# Changes to a Minibinder against a Methylobacterium Nucleotidyltransferase

The target is a nucleotidyltransferase from Methylobacterium; the sequence shown may be one domain of it.

Target sequence: METEAAAYCRLFKAALVFTHSREDVEDLWRINAETRRRYDLTEVHVADLVQSVRQHLETLRKREIRGA

Starting binder, the first baseline: SNPMVPFIRFIFKLIRESGHDKLGFDIIKNFRQFIINKYEAKGELTEEEKEEYKEELEVFDEETKEYKKEVKEKEKEEGGEDEEN

A model of the two together, with the target as the first chain:
Amino acid sequence: METEAAAYCRLFKAALVFTHSREDVEDLWRINAETRRRYDLTEVHVADLVQSVRQHLETLRKREIRGA
Amino acid sequence: SNPMVPFIRFIFKLIRESGHDKLGFDIIKNFRQFIINKYEAKGELTEEEKEEYKEELEVFDEETKEYKKEVKEKEKEEGGEDEEN
Repeated sequence: METEAAAYCRLFKAALVFTHSREDVEDLWRINAETRRRYDLTEVHVADLVQSVRQHLETLRKREIRGA
Repeated sequence: SNPMVPFIRFIFKLIRESGHDKLGFDIIKNFRQFIINKYEAKGELTEEEKEEYKEELEVFDEETKEYKKEVKEKEKEEGGEDEEN
């Protein structure tokens, strides 16, 4: 059974896929700040989210370089 | 052919599959605000962007309405409501 914190992390990562610029990512992160606090995320959950954000930003950067 | 529309439907599918209704409503609120912010950040919108914005919010609100109905039905099946009077 998936906890609320784990489910939140999975849903946030799914929403990341629809961000197409650094500005989108930063905005999504900011909008979710209160929710991240509400769901008692562990340090492991937060680190996982941050890593996912960093990986997505790298993907966007590589995509722009290849498309240029 | 707005590519955001299939994603809106997909995120609601994931929300339904999560089984955590309070979380689902929090995600819905946050993602709706994300859509609004995305278009407001563009400043003056082209006619195409206006139609995309309208369509995204309409689809999103349709999905939200359906999700609310499903949550109510699930609560009844799981013995969710206490009647006090």

All structures and binding effects described here are computed, not measured, and any of them may be mistaken.

## Phe25 to Leu

Phe25 lies on the binder's helix 2 and has no steady contact with the target. The change to Leu swaps an aromatic side chain for a smaller apolar one. Predicted affinity is essentially unchanged, and the baseline stays as it was. Leu25 makes no steady target contact either, although the binder's Phe34 loses its contact with target Ile31. A residue that does not touch the target probably has little direct influence on binding.

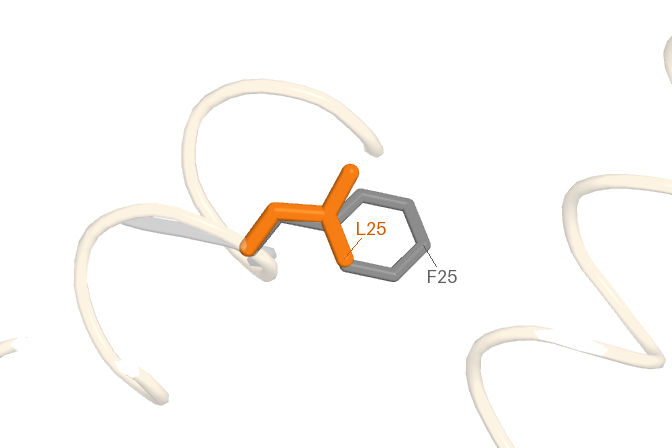
Close-up of Phe25 to Leu, old side chain gray and new one orange; no target residue (blue) is close enough to be drawn. These views use one predicted model apiece and draw its polar contacts as dashes; a bond that most other predictions lack is treated as absent in the text.

## Met4 to Leu, Ile11 to Met

Both residues are on helix 1 of the binder. Met4 rests against target Phe18, and Ile11 against target Ala14. This mutant exchanges apolar side chains for other apolar ones. Predicted affinity barely moves, so neither change is kept. Leu4 still contacts Phe18, while Met11 holds Ala14 and adds Ala15. The likely reason is that the chemistry on both sides stays the same.

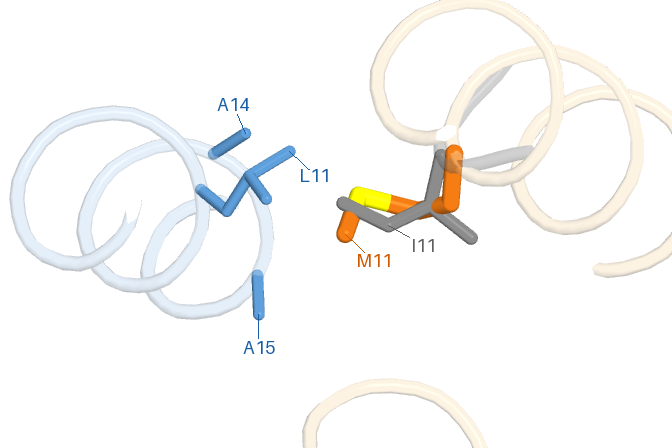
Close-up of Ile11 to Met, with target residues Leu11, Ala14 and Ala15.

## Phe7 to Tyr, Ser18 to Glu, Asn30 to Glu

Phe7, on helix 1, contacts target Phe18. Ser18, at the end of the same helix, only grazes target Ala7, Arg10 and Leu11. Asn30, on helix 2, touches target Ile31 and Asn32 and hydrogen-bonds to Asn32 and Thr35. Together the three changes add a hydroxyl and two negative charges. Predicted affinity falls sharply, and the baseline is retained. The model gives no trustworthy placement for this mutant, so its contacts cannot explain the loss, nor can the three changes be told apart.

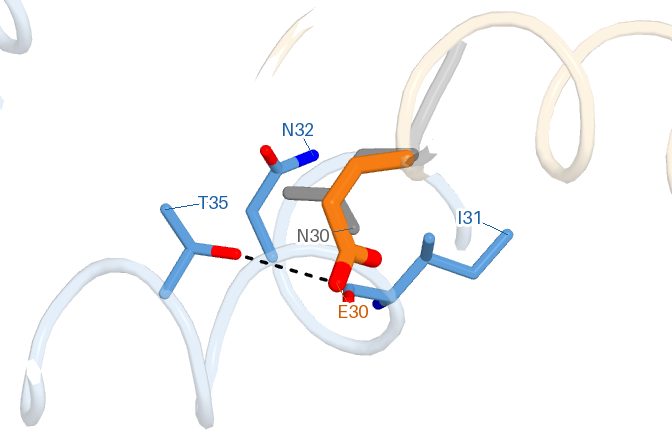
Close-up of Asn30 to Glu, with target residues Ile31, Asn32 and Thr35.

## Phe7 to Arg, Ile15 to Tyr, Gln33 to Val

Phe7 again starts in contact with target Phe18. Ile15, also on helix 1, contacts target Leu11, and Gln33, on helix 2, contacts target Ile31. Predicted affinity falls, and none of the changes is carried forward. Yet every listed contact survives: Arg7 still meets Phe18, Val33 still meets Ile31, and Tyr15 keeps Leu11 while adding a hydrogen bond to its backbone. The contacts therefore do not explain the result, and no single change can be blamed.

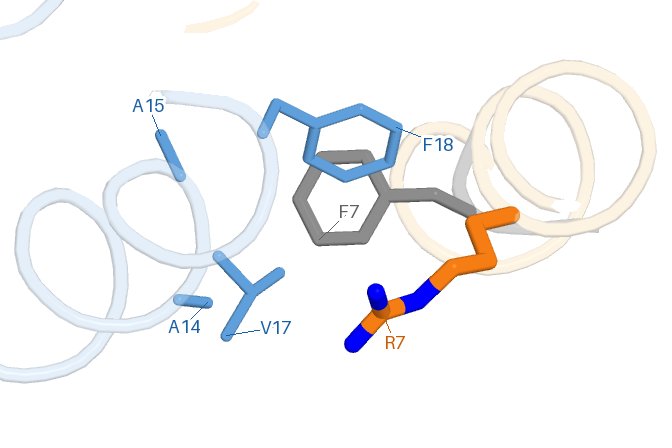
Close-up of Phe7 to Arg, with target residues Ala14, Ala15, Val17 and Phe18.

## Phe7 to Lys

Here position 7 changes alone, from an aromatic side chain against target Phe18 to a long, positively charged one. Predicted affinity rises, and Lys7 joins the baseline. Lys7 keeps the contact with Phe18, and the binder's His20 gains one with target Met1. A plausible reading is that the apolar part of the lysine chain can cover the aromatic ring while its charge remains in water.

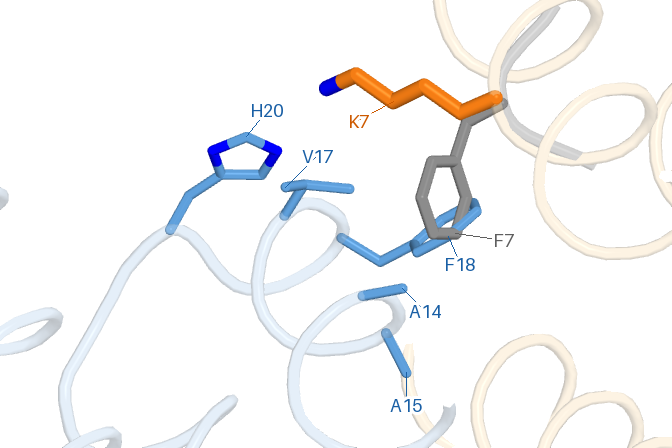
Close-up of Phe7 to Lys, with target residues Ala14, Ala15, Val17, Phe18 and His20.

## Asn30 to Ser

Asn30 contacts target Ile31 and Asn32 and hydrogen-bonds to Asn32 and Thr35. Serine is also polar but shorter. Predicted affinity falls, and Asn30 stays in the baseline. Ser30 only brushes Ile31 and Asn32, and both hydrogen bonds are gone. Elsewhere, the binder's Leu14 gains target Leu11, while His20 loses Met1 and Phe34 loses Ile31. Serine is probably too short to replace what asparagine does here.

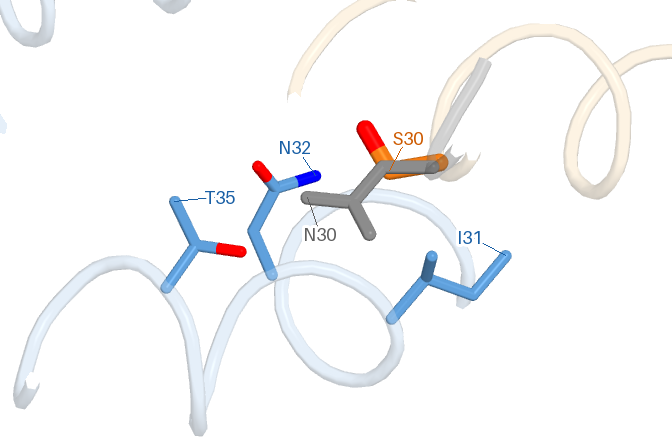
Close-up of Asn30 to Ser, with target residues Ile31, Asn32 and Thr35.

## His20 to Thr

The binder's His20 sits in the loop between helices 1 and 2. It touches target Met1, Thr3 and Glu4, and its side chain hydrogen-bonds to the backbone of Glu2. Predicted affinity falls with threonine, and the baseline keeps His20. Thr20 contacts only Glu4, to which it also hydrogen-bonds. The smaller side chain likely covers too little of the target's first residues, and the new bond does not appear to make up for that.

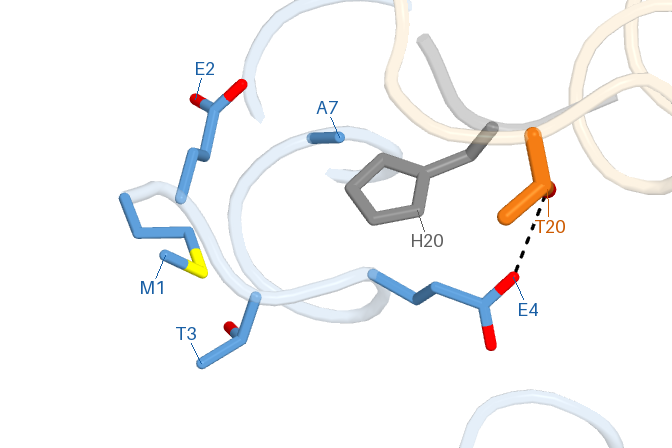
Close-up of His20 to Thr, with target residues Met1, Glu2, Thr3, Glu4 and Ala7.

## Asn37 to Arg

Asn37, late in helix 2, hydrogen-bonds to target Asp27. The change puts a positive charge opposite that acid. Predicted affinity stays level, and the baseline is not altered. Arg37 does form a salt bridge with Asp27, but it also lies close to target Arg30. Attraction to the one and repulsion from the other may roughly cancel.

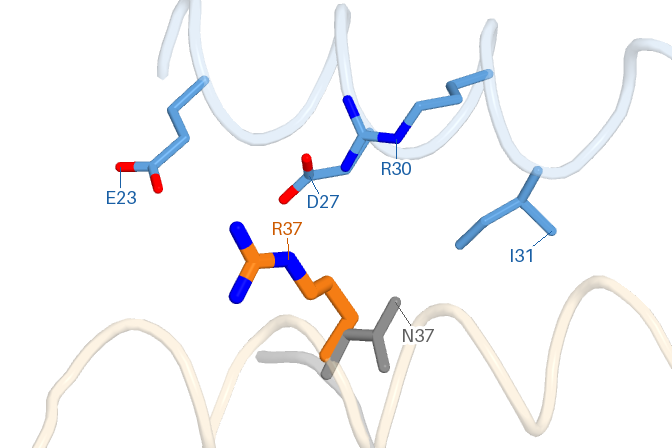
Close-up of Asn37 to Arg, with target residues Glu23, Asp27, Arg30 and Ile31.

## Leu23 to Ala, Asp26 to Glu

Leu23, near the start of helix 2, touches target Ala7, Tyr8, Leu11 and Tyr39, and its backbone hydrogen-bonds to Tyr39. One turn on, Asp26 forms a salt bridge with target Arg38 and a hydrogen bond to Tyr39. Predicted affinity is much the same in the double mutant, so neither change is adopted. Ala23 keeps only Ala7 and Tyr8, and its backbone now bonds to Glu4. Glu26 retains the salt bridge and bonds to Thr35 instead of Tyr39. The preserved charge pairing may help offset the lost apolar contact.

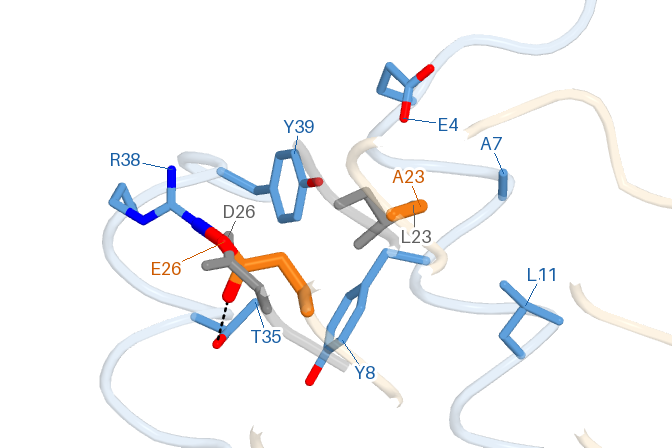
Close-up of Leu23 to Ala and Asp26 to Glu, with target residues Glu4, Ala7, Tyr8, Leu11, Thr35, Arg38 and Tyr39.

## Gly19 to Arg, Leu23 to Ile, Asn30 to Gln

Gly19 is a loop residue without a steady target contact. Leu23 and Asn30 hold the contacts already described for them. Predicted affinity drops steeply, and the baseline stands. Arg19 merely grazes target Met1. Ile23 touches Glu4, Tyr8 and Tyr39 but loses the backbone bond, while Gln30 keeps both hydrogen bonds of Asn30. These contacts do not account for so large a loss, and the share of each change is unknown.

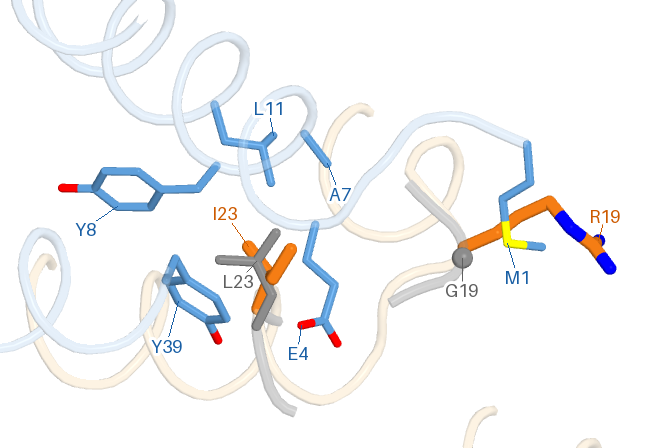
Close-up of Leu23 to Ile and Gly19 to Arg, with target residues Met1, Glu4, Ala7, Tyr8, Leu11 and Tyr39.

## Lys7 to Arg

Lys7 lies against target Phe18, and arginine keeps both its length and its positive charge. Predicted affinity shows no real difference, and lysine remains. Arg7 also contacts Phe18, though the binder's His20 loses Met1 and Phe34 loses Ile31. The two side chains are probably alike enough to do the same job.

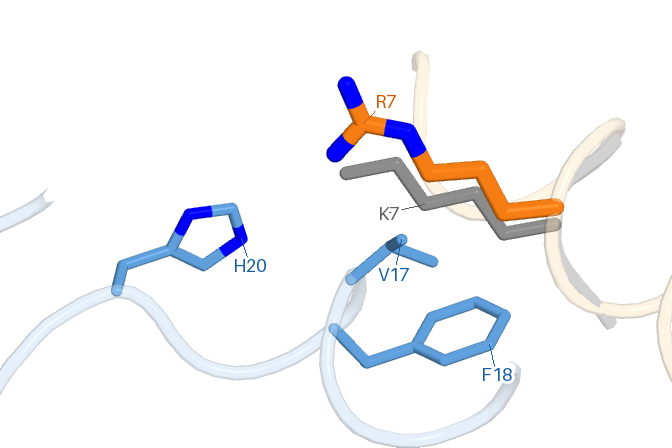
Close-up of Lys7 to Arg, with target residues Val17, Phe18 and His20.

## Ile11 to Phe, Ser18 to Thr

Ile11 contacts target Ala14 and Phe18 in the current baseline. Ser18 still only skims the target, near Met1, Ala7, Arg10 and Leu11. Both changes enlarge the side chain. Predicted affinity rises, and Phe11 and Thr18 enter the baseline together. Phe11 reaches Leu11, Ala14, Ala15 and Phe18, and Thr18 makes firm contact with Ala7 and Leu11. Greater apolar contact is the likely cause, though the two contributions are not separated.

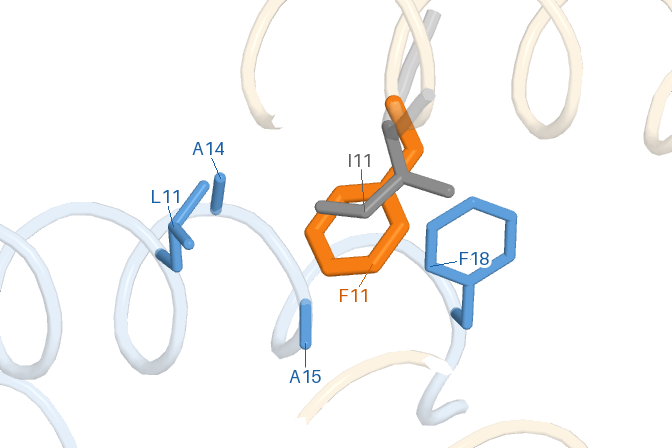
Close-up of Ile11 to Phe, with target residues Leu11, Ala14, Ala15 and Phe18.

## Met4 to Lys, Lys22 to Arg, Asn30 to Asp

Met4 contacts target Phe18, Lys22 only grazes target Tyr39, and Asn30 keeps its contacts and paired hydrogen bonds. Predicted affinity hardly shifts, and the baseline is unchanged. Lys4 brushes Phe18 and target His20, and Arg22 behaves like Lys22. Asp30 holds Ile31, Asn32 and the bond to Thr35 but loses the one to Asn32. Most of the contacts at position 30 survive, which may be why little is lost.

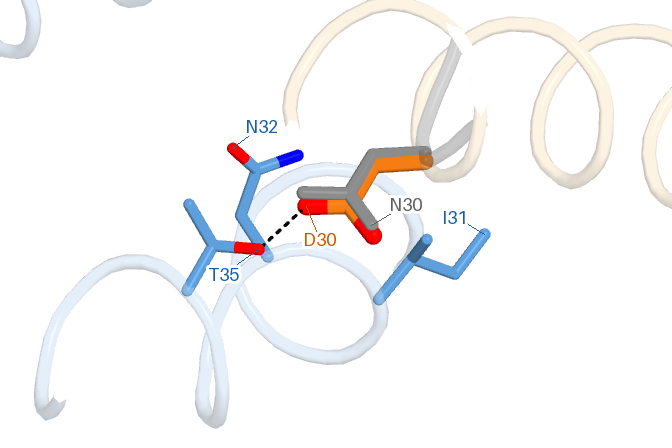
Close-up of Asn30 to Asp, with target residues Ile31, Asn32 and Thr35.

## Met4 to Glu, Glu49 to Asp, Phe60 to Ile

Met4 contacts target Phe18, whereas Glu49 and Phe60, both on helix 3, have no steady target contact. Predicted affinity rises, and all three changes enter the baseline. Glu4 only skims Phe18 and target His20, and the helix 3 residues still do not touch the target. Elsewhere, the binder's Lys38 gains target Asp24, an oppositely charged partner, while Leu23 loses Leu11. The contacts do not clearly explain the gain, and it cannot be assigned to one change.

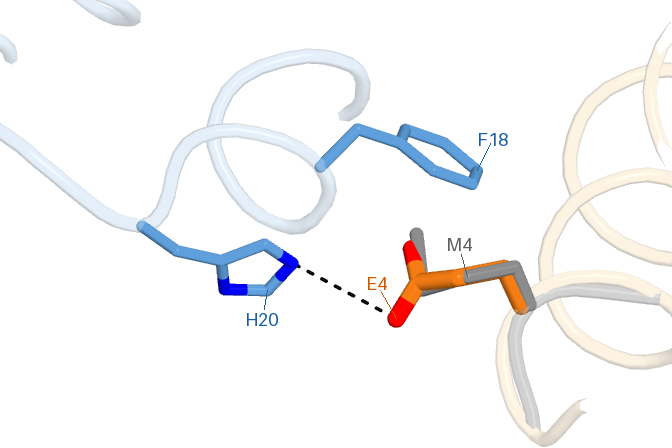
Close-up of Met4 to Glu, with target residues Phe18 and His20.

## Glu4 to Arg, Leu23 to Pro, Asn37 to Arg

Glu4 brushes target Phe18 and His20. Leu23 touches Ala7, Tyr8 and Tyr39, with its backbone bond to Tyr39, and Asn37 contacts and hydrogen-bonds to Asp27. Predicted affinity is about equal, and the baseline is kept. Arg4 only grazes Phe18. Pro23 loses the backbone bond but adds Glu4 to its contacts, and Arg37 forms salt bridges with target Glu23 and Asp27. New charge pairing may compensate for the lost bond.

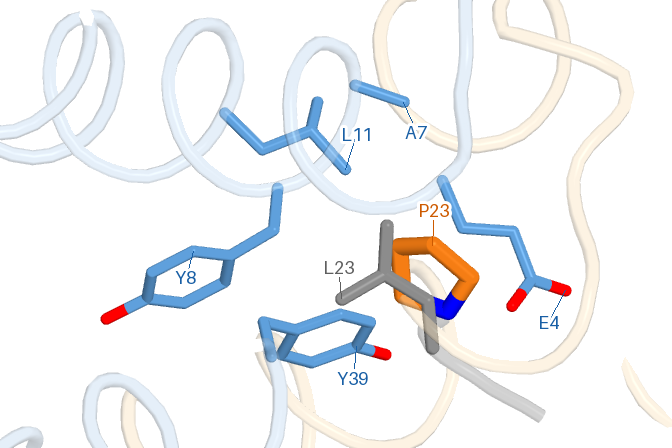
Close-up of Leu23 to Pro, with target residues Glu4, Ala7, Tyr8, Leu11 and Tyr39.

## Leu23 to Val, Phe31 to Asn

Leu23 has the contacts just described, and Phe31, on helix 2, lies against target Phe18. Predicted affinity again holds steady, and neither change is carried forward. Val23 touches Glu4, Tyr8 and Tyr39 and keeps the backbone bond. Asn31 only skims Ala15, Phe18 and Leu28, while the binder's Lys7 gains a hydrogen bond to the backbone of target Val17. Phe18 has other binder partners, which may soften the loss of an aromatic neighbour.

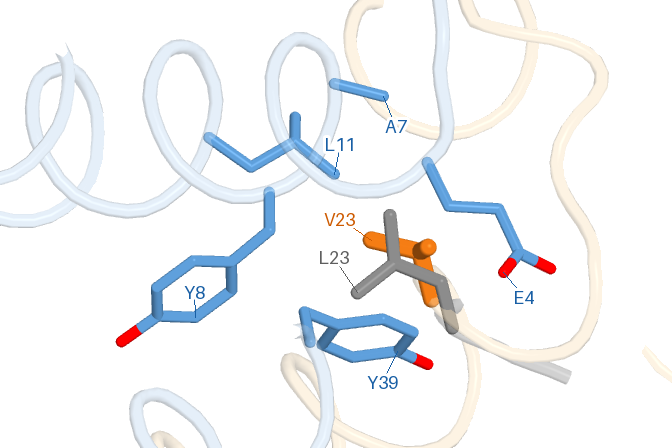
Close-up of Leu23 to Val, with target residues Glu4, Ala7, Tyr8, Leu11 and Tyr39.

## The best design

The best design is the mutant that brought in Glu4, Asp49 and Ile60, on top of Lys7, Phe11 and Thr18. Its predicted affinity is far above that of the starting binder, and its modelled interface is confident.

Final binder: SNPEVPKIRFFFKLIRETGHDKLGFDIIKNFRQFIINKYEAKGELTEEDKEEYKEELEVIDEETKEYKKEVKEKEKEEGGEDEEN

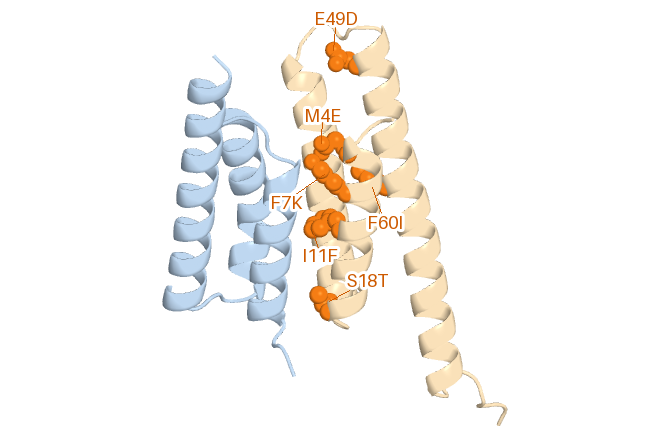
The whole final complex, target pale blue and binder pale orange, with side chains that differ from the start as orange spheres.

## What this target wants from a binder

The predictions favor an apolar face on helix 1 against target Leu11, Ala14, Ala15 and Phe18. Phenylalanine at position 11 and threonine at 18 suit it as a pair, with Ile8 and Ile15 alongside. Position 7 favors a long, positively charged side chain over phenylalanine, and lysine and arginine look equivalent there.

In the loop, histidine at 20 is favored over threonine. On helix 2, position 30 needs a side chain that reaches Asn32 and Thr35: serine is too short, aspartate seems tolerable, and glutamine and glutamate appear only in mutants that fare badly for unresolved reasons. An acid at 26 pairs with Arg38. Ile27 and Phe34 supply further apolar contact, while position 31 may tolerate asparagine. Position 23 accepts several apolar residues, though isoleucine's part in one steep loss is unclear. Position 37 accepts asparagine or arginine near Asp27.

Position 4 looks permissive, and a negative charge there belongs to the best design without having been tested alone. The predictions advise against shortening Asn30 or replacing His20 with threonine. They also urge caution with glutamate at 18, arginine at 19 and tyrosine at 7 or 15, which occur only in combinations that lose predicted affinity.